# Reshaping a nanobody against a bacterial DNA topoisomerase

An arginine on one of the target's helices lay among the nanobody's loops, offering both a charged tip for salt bridges and a long stem for nonpolar contact. The target was an ATP-hydrolyzing DNA topoisomerase from Modestobacter sp. Leaf380, possibly just one domain of it.

Target sequence: MVFPETEDDRSSTRRRVRQSAPSTMISPMTTPAKTRRRLEQRVYFLSALAQAGDHRAAVLGIVERSADRAAAVTGLRAQFGWEDLQARAVLSQQLEAWAQDRRADVATDLADARAALADLG

Starting nanobody: QVQLQESGGGLVQSGGSLRLSCAASRNINSFLEIGWYRQAPGNQRELVASIISGVYINYVDSVKGRFTISRDIAENTVYLQMNSLNPEDTAVYYCKGELLEGKALVDYWGKGTQVTVSS

A model of the two together, with the target as the first chain:
Amino acid sequence: MVFPETEDDRSSTRRRVRQSAPSTMISPMTTPAKTRRRLEQRVYFLSALAQAGDHRAAVLGIVERSADRAAAVTGLRAQFGWEDLQARAVLSQQLEAWAQDRRADVATDLADARAALADLG
Amino acid sequence: QVQLQESGGGLVQSGGSLRLSCAASRNINSFLEIGWYRQAPGNQRELVASIISGVYINYVDSVKGRFTISRDIAENTVYLQMNSLNPEDTAVYYCKGELLEGKALVDYWGKGTQVTVSS
């Protein structure tokens, strides 16, 4: 999966995002291709976070057994089929992210991103 | 209406530290990306550090180990702790937030805060 900084490298050689005025953005719209890529990235991370929130005991158990972060990443990838960056994203959450309101927010944001992606076709 | 307000810039000696703050007018976990970009005179604006979807942290290689992005979700604030500063870090630092508004991604930028690192 290609991350946003790769797009910035390619885009920055031909286009530059200017500093906007204090309270107003000058270019609020992006291309459909960039929009699709950013929404796919959001679904990519939020789907792992939602799954982690649904399987909190399993995630905690793997982390507790792990000698270090690298071992935790390996265990999480093996258990959930996550890619490296998804597992690292799960490990980087603060524990408060498992509160009911935070898990509901993730579910809502994931649903919204999926709907927007479907609307692009 | 989304607002991003930076603070914490200034003049500092080489080897010194600064902490930048970006106060957002909404829940920072709603941003697809929120973080810091910088622009030195005569250069293009470049990524420094960002938080993707509230969880994945991305740094440009030149600041890894020296800069740390963090947040206080309750205060809707993102921070950039900058340690071991050198003159090549001199730039205007901008807070950027990217949101999904309806079907479109919209970029919001703060006004910027000057960081000047002297020898």

Residues are numbered sequentially along each chain, not by an antibody scheme. That arginine, target R38, paired with binder E33 and E98, while CDR2 met the surface around target F45. Every structure and binding outcome here was computed, and none was measured.

## 1. L32N

Binder L32, in CDR1, rested against target R38 and R42. With asparagine in its place, predicted binding was about the same, and the swap was not kept. N32 retained only the R42 contact, while binder S53 reached target F45 in a shifted pose. Leucine's full bulk seemed dispensable.

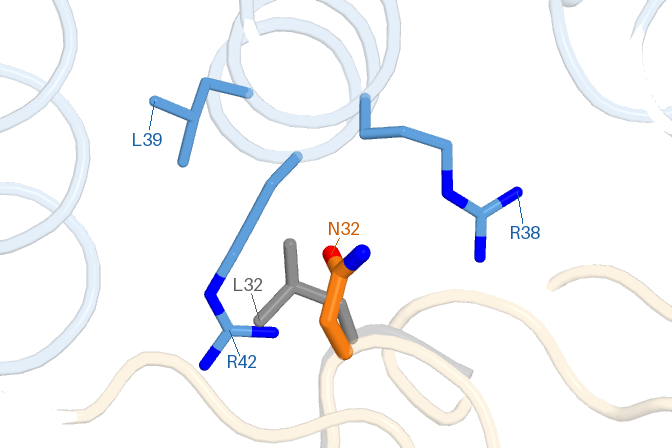
L32N is shown with the old side chain in gray, the new in orange, and target R38, L39 and R42 in blue. Each close-up shows one of several predicted models, with close polar atoms joined by dashes; the discussion ignores those that don't recur across predictions.

## 2. L100F

Phenylalanine replaced CDR3 residue L100, which lay against target L39 and A116. The mutant was predicted to bind more weakly and was dropped. F100 met target T35, R38 and L39, and CDR2 lost contacts with target Q41, F45 and L49. The ring may have nudged the whole binder out of register.

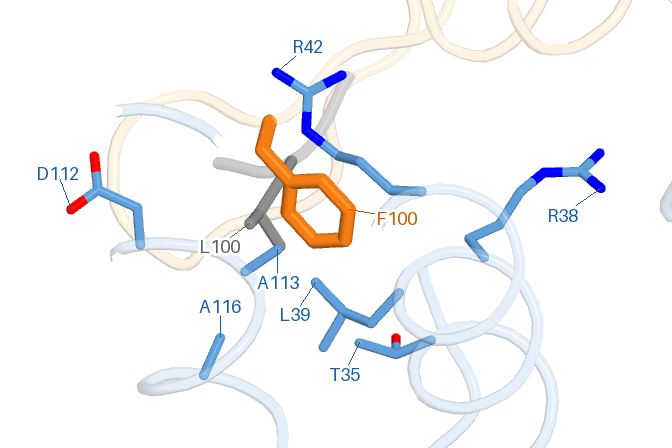
L100F appears among target T35, R38, L39 and A116.

## 3. E33Q

This swap removed the charge of CDR1 residue E33, a salt-bridge partner of target R38. Predicted binding hardly changed, so glutamate stayed. Q33 hydrogen-bonded to target E5, and binder E98 gained a salt bridge to target K34, although binder K96 also approached that lysine. The gains and losses plausibly cancelled.

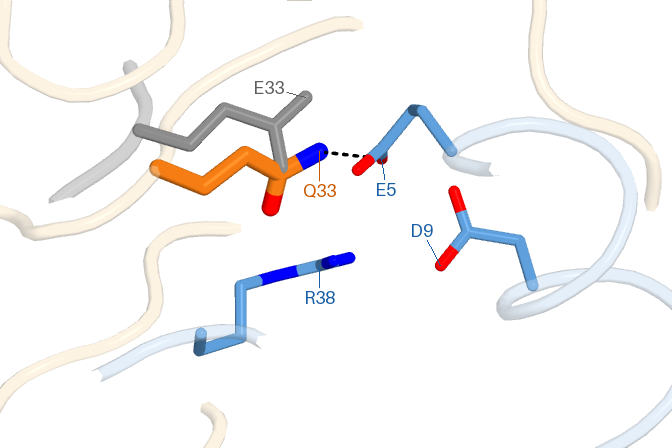
E33Q is drawn with target E5, D9 and R38.

## 4. F31S

F31, in CDR1, only grazed target R42 before it became serine. Weaker binding was predicted, and the starting design stood. The pose shifted, and S31 made a backbone hydrogen bond to target R42. The contacts did not explain the decline.

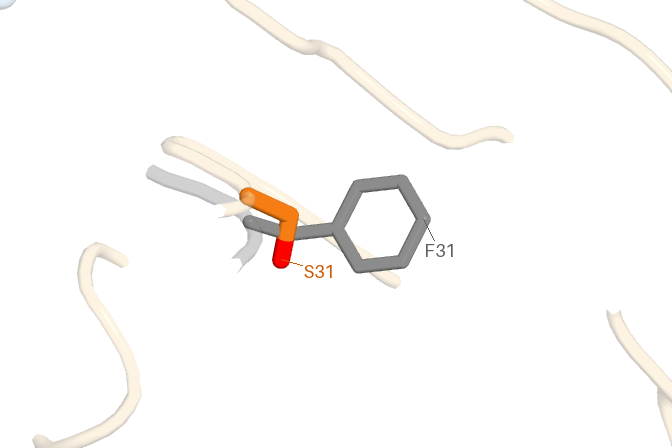
F31S is shown with no target residue near enough to draw.

## 5. V55L

CDR2 residue V55, nestled among target F45, L49 and A89, was lengthened to leucine. This mutant was predicted to bind far more weakly and was discarded. It could not be placed reliably on the target, so its contacts were uncertain. The nonpolar patch may have had room for valine but not for a longer, differently branched chain.

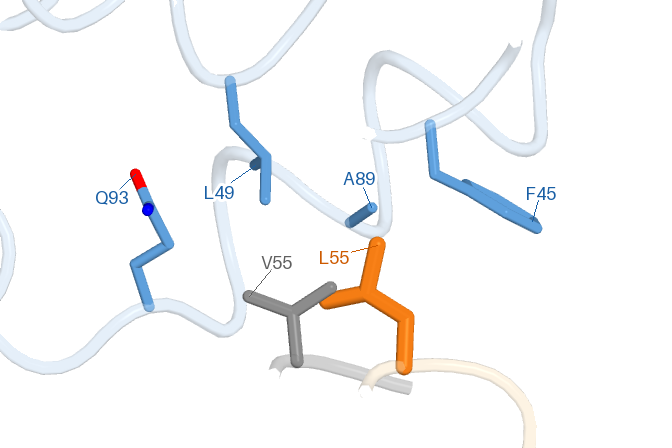
V55L appears beside target F45, L49, A89 and Q93.

## 6. L100R

Binder L100, next to target L39 and A116, was exchanged for arginine. The mutant was predicted to bind about as tightly as the start, which remained the best design so far. R100 kept both contacts and added target T35, while binder K103 gained contacts with target T35 and L120. Arginine's hydrocarbon stem probably stood in for leucine in this shifted pose.

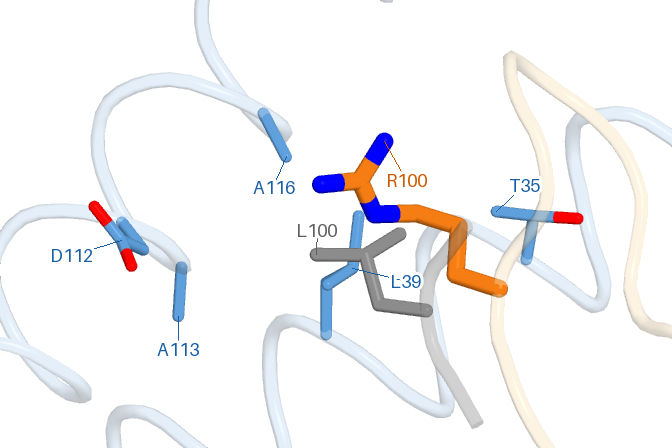
L100R is shown with target T35, L39, D112 and A116.

## 7. L105H

Histidine took the place of CDR3 residue L105, which leaned on target T35 and R38. The prediction was for weaker binding, and leucine was retained. H105 kept those neighbours, reached target K34, and hydrogen-bonded with target T30 and T35. However, binder L32 lost target R42, and binder L100 lost target A116. The richer local contacts apparently came at the expense of the wider fit.

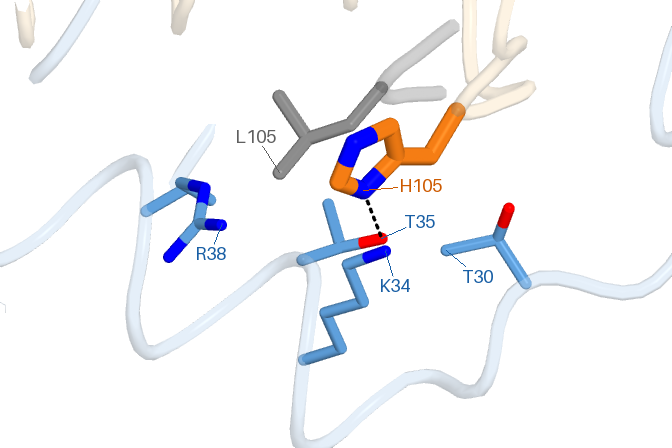
L105H is drawn among target T30, K34, T35 and R38.

## 8. A104K

A104, in CDR3, had no consistent target partner and was changed to lysine. Predicted binding stayed roughly level, and the swap was left behind. K104 touched target M29. In the framework, W109 gained a hydrogen bond to target S27 while K111 left target P22, suggesting an even trade at the rim.

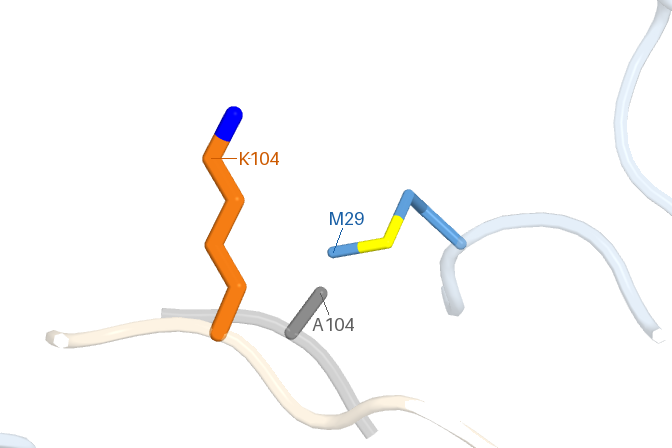
A104K appears next to target M29.

## 9. L32V

Binder L32, against target R38 and R42, was shortened to valine. The mutant was predicted to bind more tightly and became the best design so far. In a shifted pose, V32 touched target R42 but no longer R38. Asparagine had done the same without benefit, so losing that contact could not be the whole explanation. Valine's compact, branched shape may have suited the loop better.

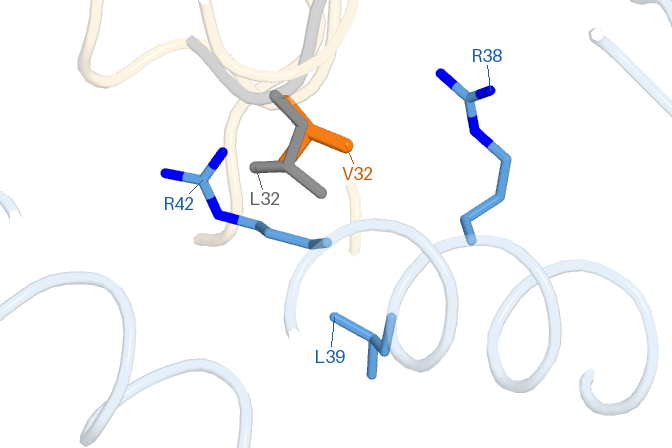
L32V is shown with target R38, L39 and R42.

## 10. L100I

In the L32V design, binder L100 contacted target L39, D112 and A116. Its isomer isoleucine gave weaker predicted binding and was not adopted. I100 held target L39 but exchanged the other partners for A113. Since size and polarity were essentially unchanged, the position of the branch probably mattered.

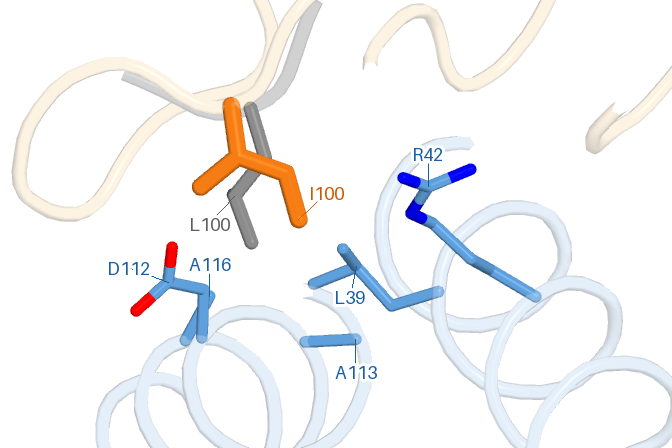
L100I is drawn with target L39, D112, A113 and A116.

## 11. F31V

Valine replaced binder F31, which by now made a backbone hydrogen bond to target R42. Tighter binding was predicted, making F31V/L32V the best design so far. V31 preserved the bond. As the pose shifted, binder N29 gained a hydrogen bond to target R102, and binder V55 a backbone hydrogen bond to target S92. The benefit was probably indirect, with valine shaping CDR1 in a way that phenylalanine and serine had not.

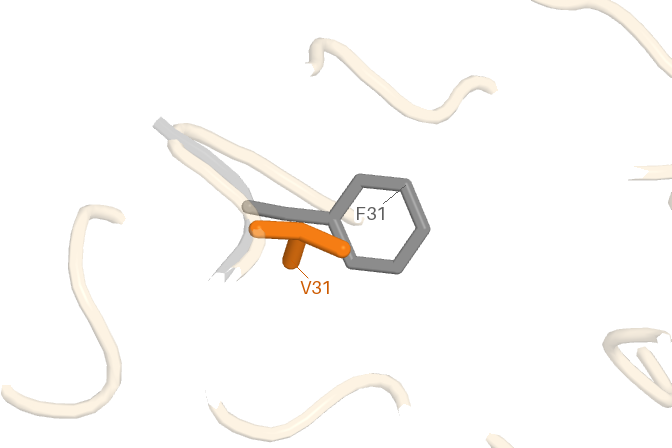
F31V appears with no target residue close enough to include.

## 12. N58T

CDR2 residue N58, which brushed target E5 and T6, became threonine. The mutant was predicted to bind much as before, so asparagine remained. T58 had no lasting target contact, although binder W109 gained a hydrogen bond to target S27. Position 58 seemed peripheral.

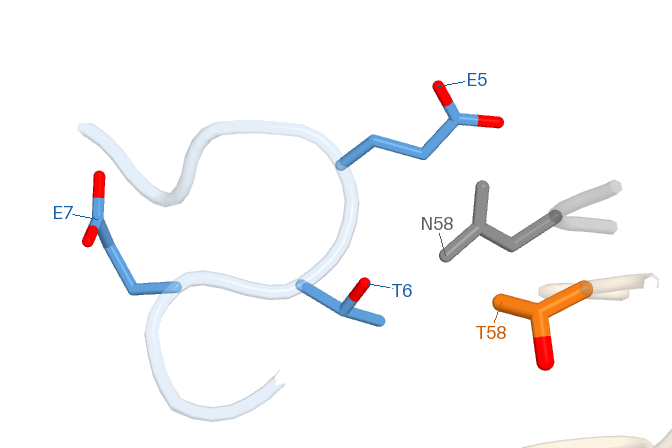
N58T is shown near target E5, T6 and E7.

## 13. S53R

Arginine was substituted for CDR2 residue S53, a hydrogen-bond partner of target R42. Predicted binding was far weaker, and serine stayed. No trustworthy arrangement of the complex emerged. A long cationic side chain here would probably crowd the interface and repel the arginine that serine had engaged.

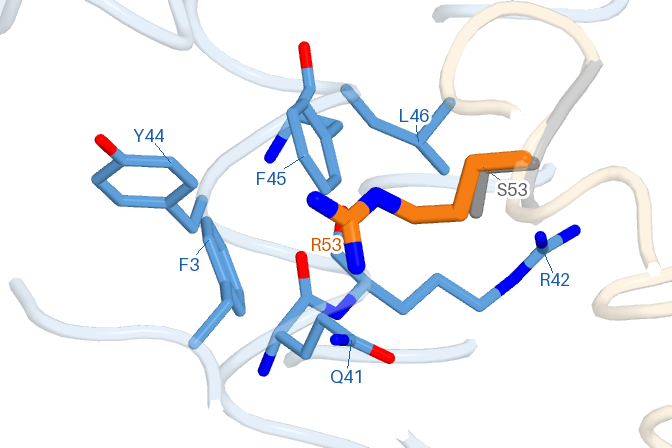
S53R is laid onto the earlier design's pose, beside target Q41, R42, Y44 and F45.

## 14. V31I

Binder V31, with its backbone hydrogen bond to target R42, was extended to isoleucine. This mutant was predicted to bind more weakly and was set aside. I31 only skimmed R42, and binder N29 lost its hydrogen bond to target R102. New links from binder N27 to target D105 and binder K103 to target D119 apparently did not compensate. Even one extra carbon may have displaced the loop.

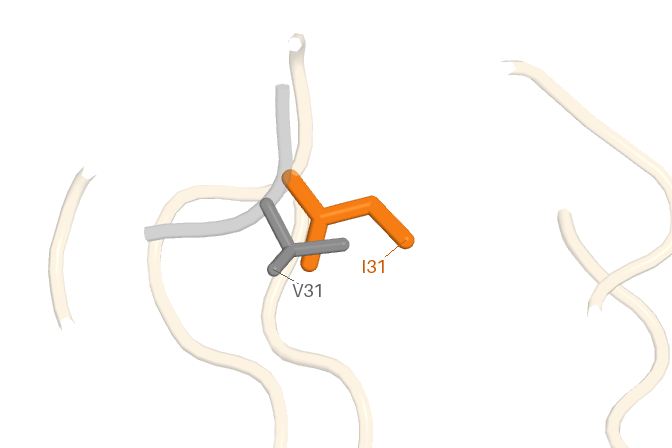
V31I is shown without target residues, as none lay close enough.

## 15. L100N

Binder L100, seated against target L39, D112 and A116, was changed to asparagine. Much weaker binding was predicted, and leucine was kept. The mutant's placement was too uncertain to yield contacts. Asparagine lacks the nonpolar reach of leucine or of arginine's stem, which may have left this patch poorly covered.

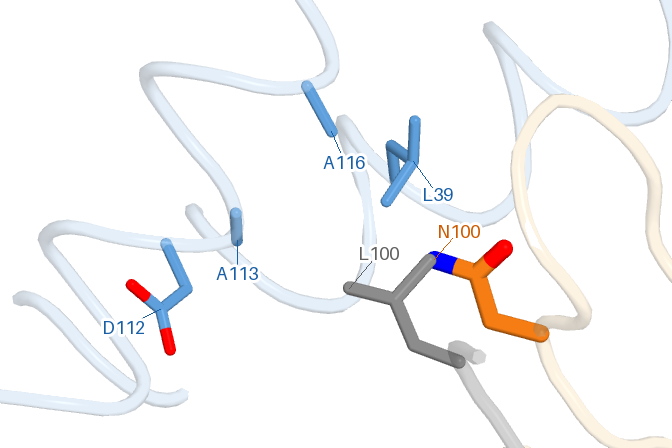
L100N appears with target L39, D112, A113 and A116.

## 16. I52F

I52, in CDR2, made only glancing contact with target Q41 and was swapped for phenylalanine. The mutant was predicted to bind more tightly, and the swap joined F31V/L32V. F52 pressed against target F3, R38, Q41, R42 and F45. Binder E98 also settled against target R38, though binder V55 lost its bond to target S92. The ring probably filled a space lined by aromatic rings and long side-chain stems.

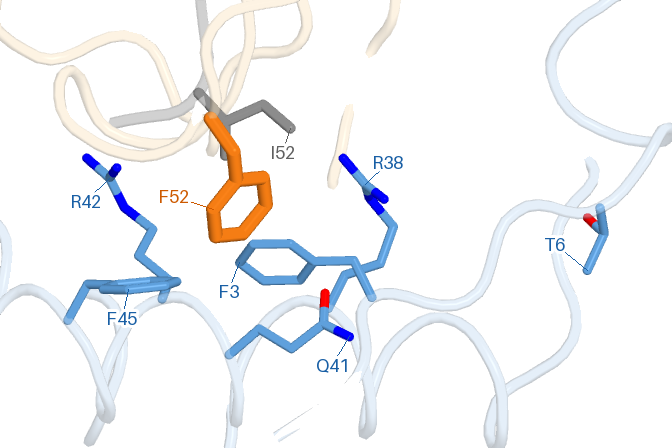
I52F is drawn among target F3, R38, Q41, R42 and F45.

## 17. L100R

Arginine again replaced binder L100, now in F31V/L32V/I52F, where leucine touched target L39, D112 and A116. The mutant was predicted to bind far more weakly and was not kept. It adopted a different pose, with R100 against target D105 and T108 and salt-bridged to D109 and D112. These acidic residues may have drawn the binder away from a better fit. A swap tolerated in the starting design was thus costly in this one, although no single earlier swap could be held responsible.

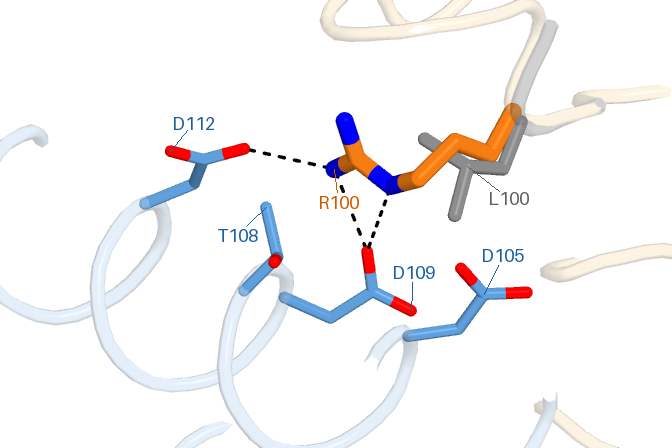
L100R is shown with the old binder laid onto the new pose, beside target D105, T108, D109 and D112.

## The resulting design

The best design overall was F31V/L32V/I52F. It had a confidently modelled interface and was predicted to bind far more tightly than the start.

Final nanobody: QVQLQESGGGLVQSGGSLRLSCAASRNINSVVEIGWYRQAPGNQRELVASIFSGVYINYVDSVKGRFTISRDIAENTVYLQMNSLNPEDTAVYYCKGELLEGKALVDYWGKGTQVTVSS

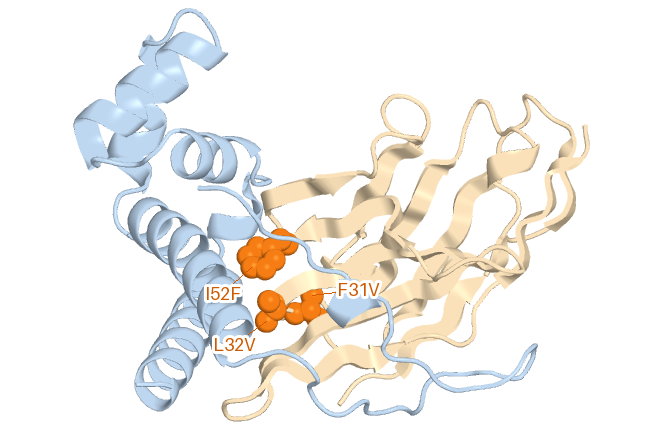
The final complex is shown with the target in pale blue, the binder in pale orange, and the F31V/L32V/I52F side chains as orange spheres.

## What this target wants from a binder

The predictions favored a close fit around the target helix bearing R38, R42 and F45. In CDR2, that meant an aromatic ring at 52, a small hydrogen-bonding serine at 53 and a compact valine at 55. In CDR1, valine was preferred at both 31 and 32, with position 31 apparently acting through loop shape.

In CDR3, the predictions favored leucine at 100, against target L39 and A116, and at 105, against target T35 and R38. Binder E33 and E98 paired with target R38, although the charge at 33 was dispensable in the starting design and position 98 was never varied.

The clearest things to avoid were leucine at binder position 55, arginine at 53, and asparagine at 100, along with arginine at 100 in the improved design. New hydrogen bonds or salt bridges did not ensure tighter predicted binding. Each swap that helped exchanged one nonpolar side chain for another of a different size and shape.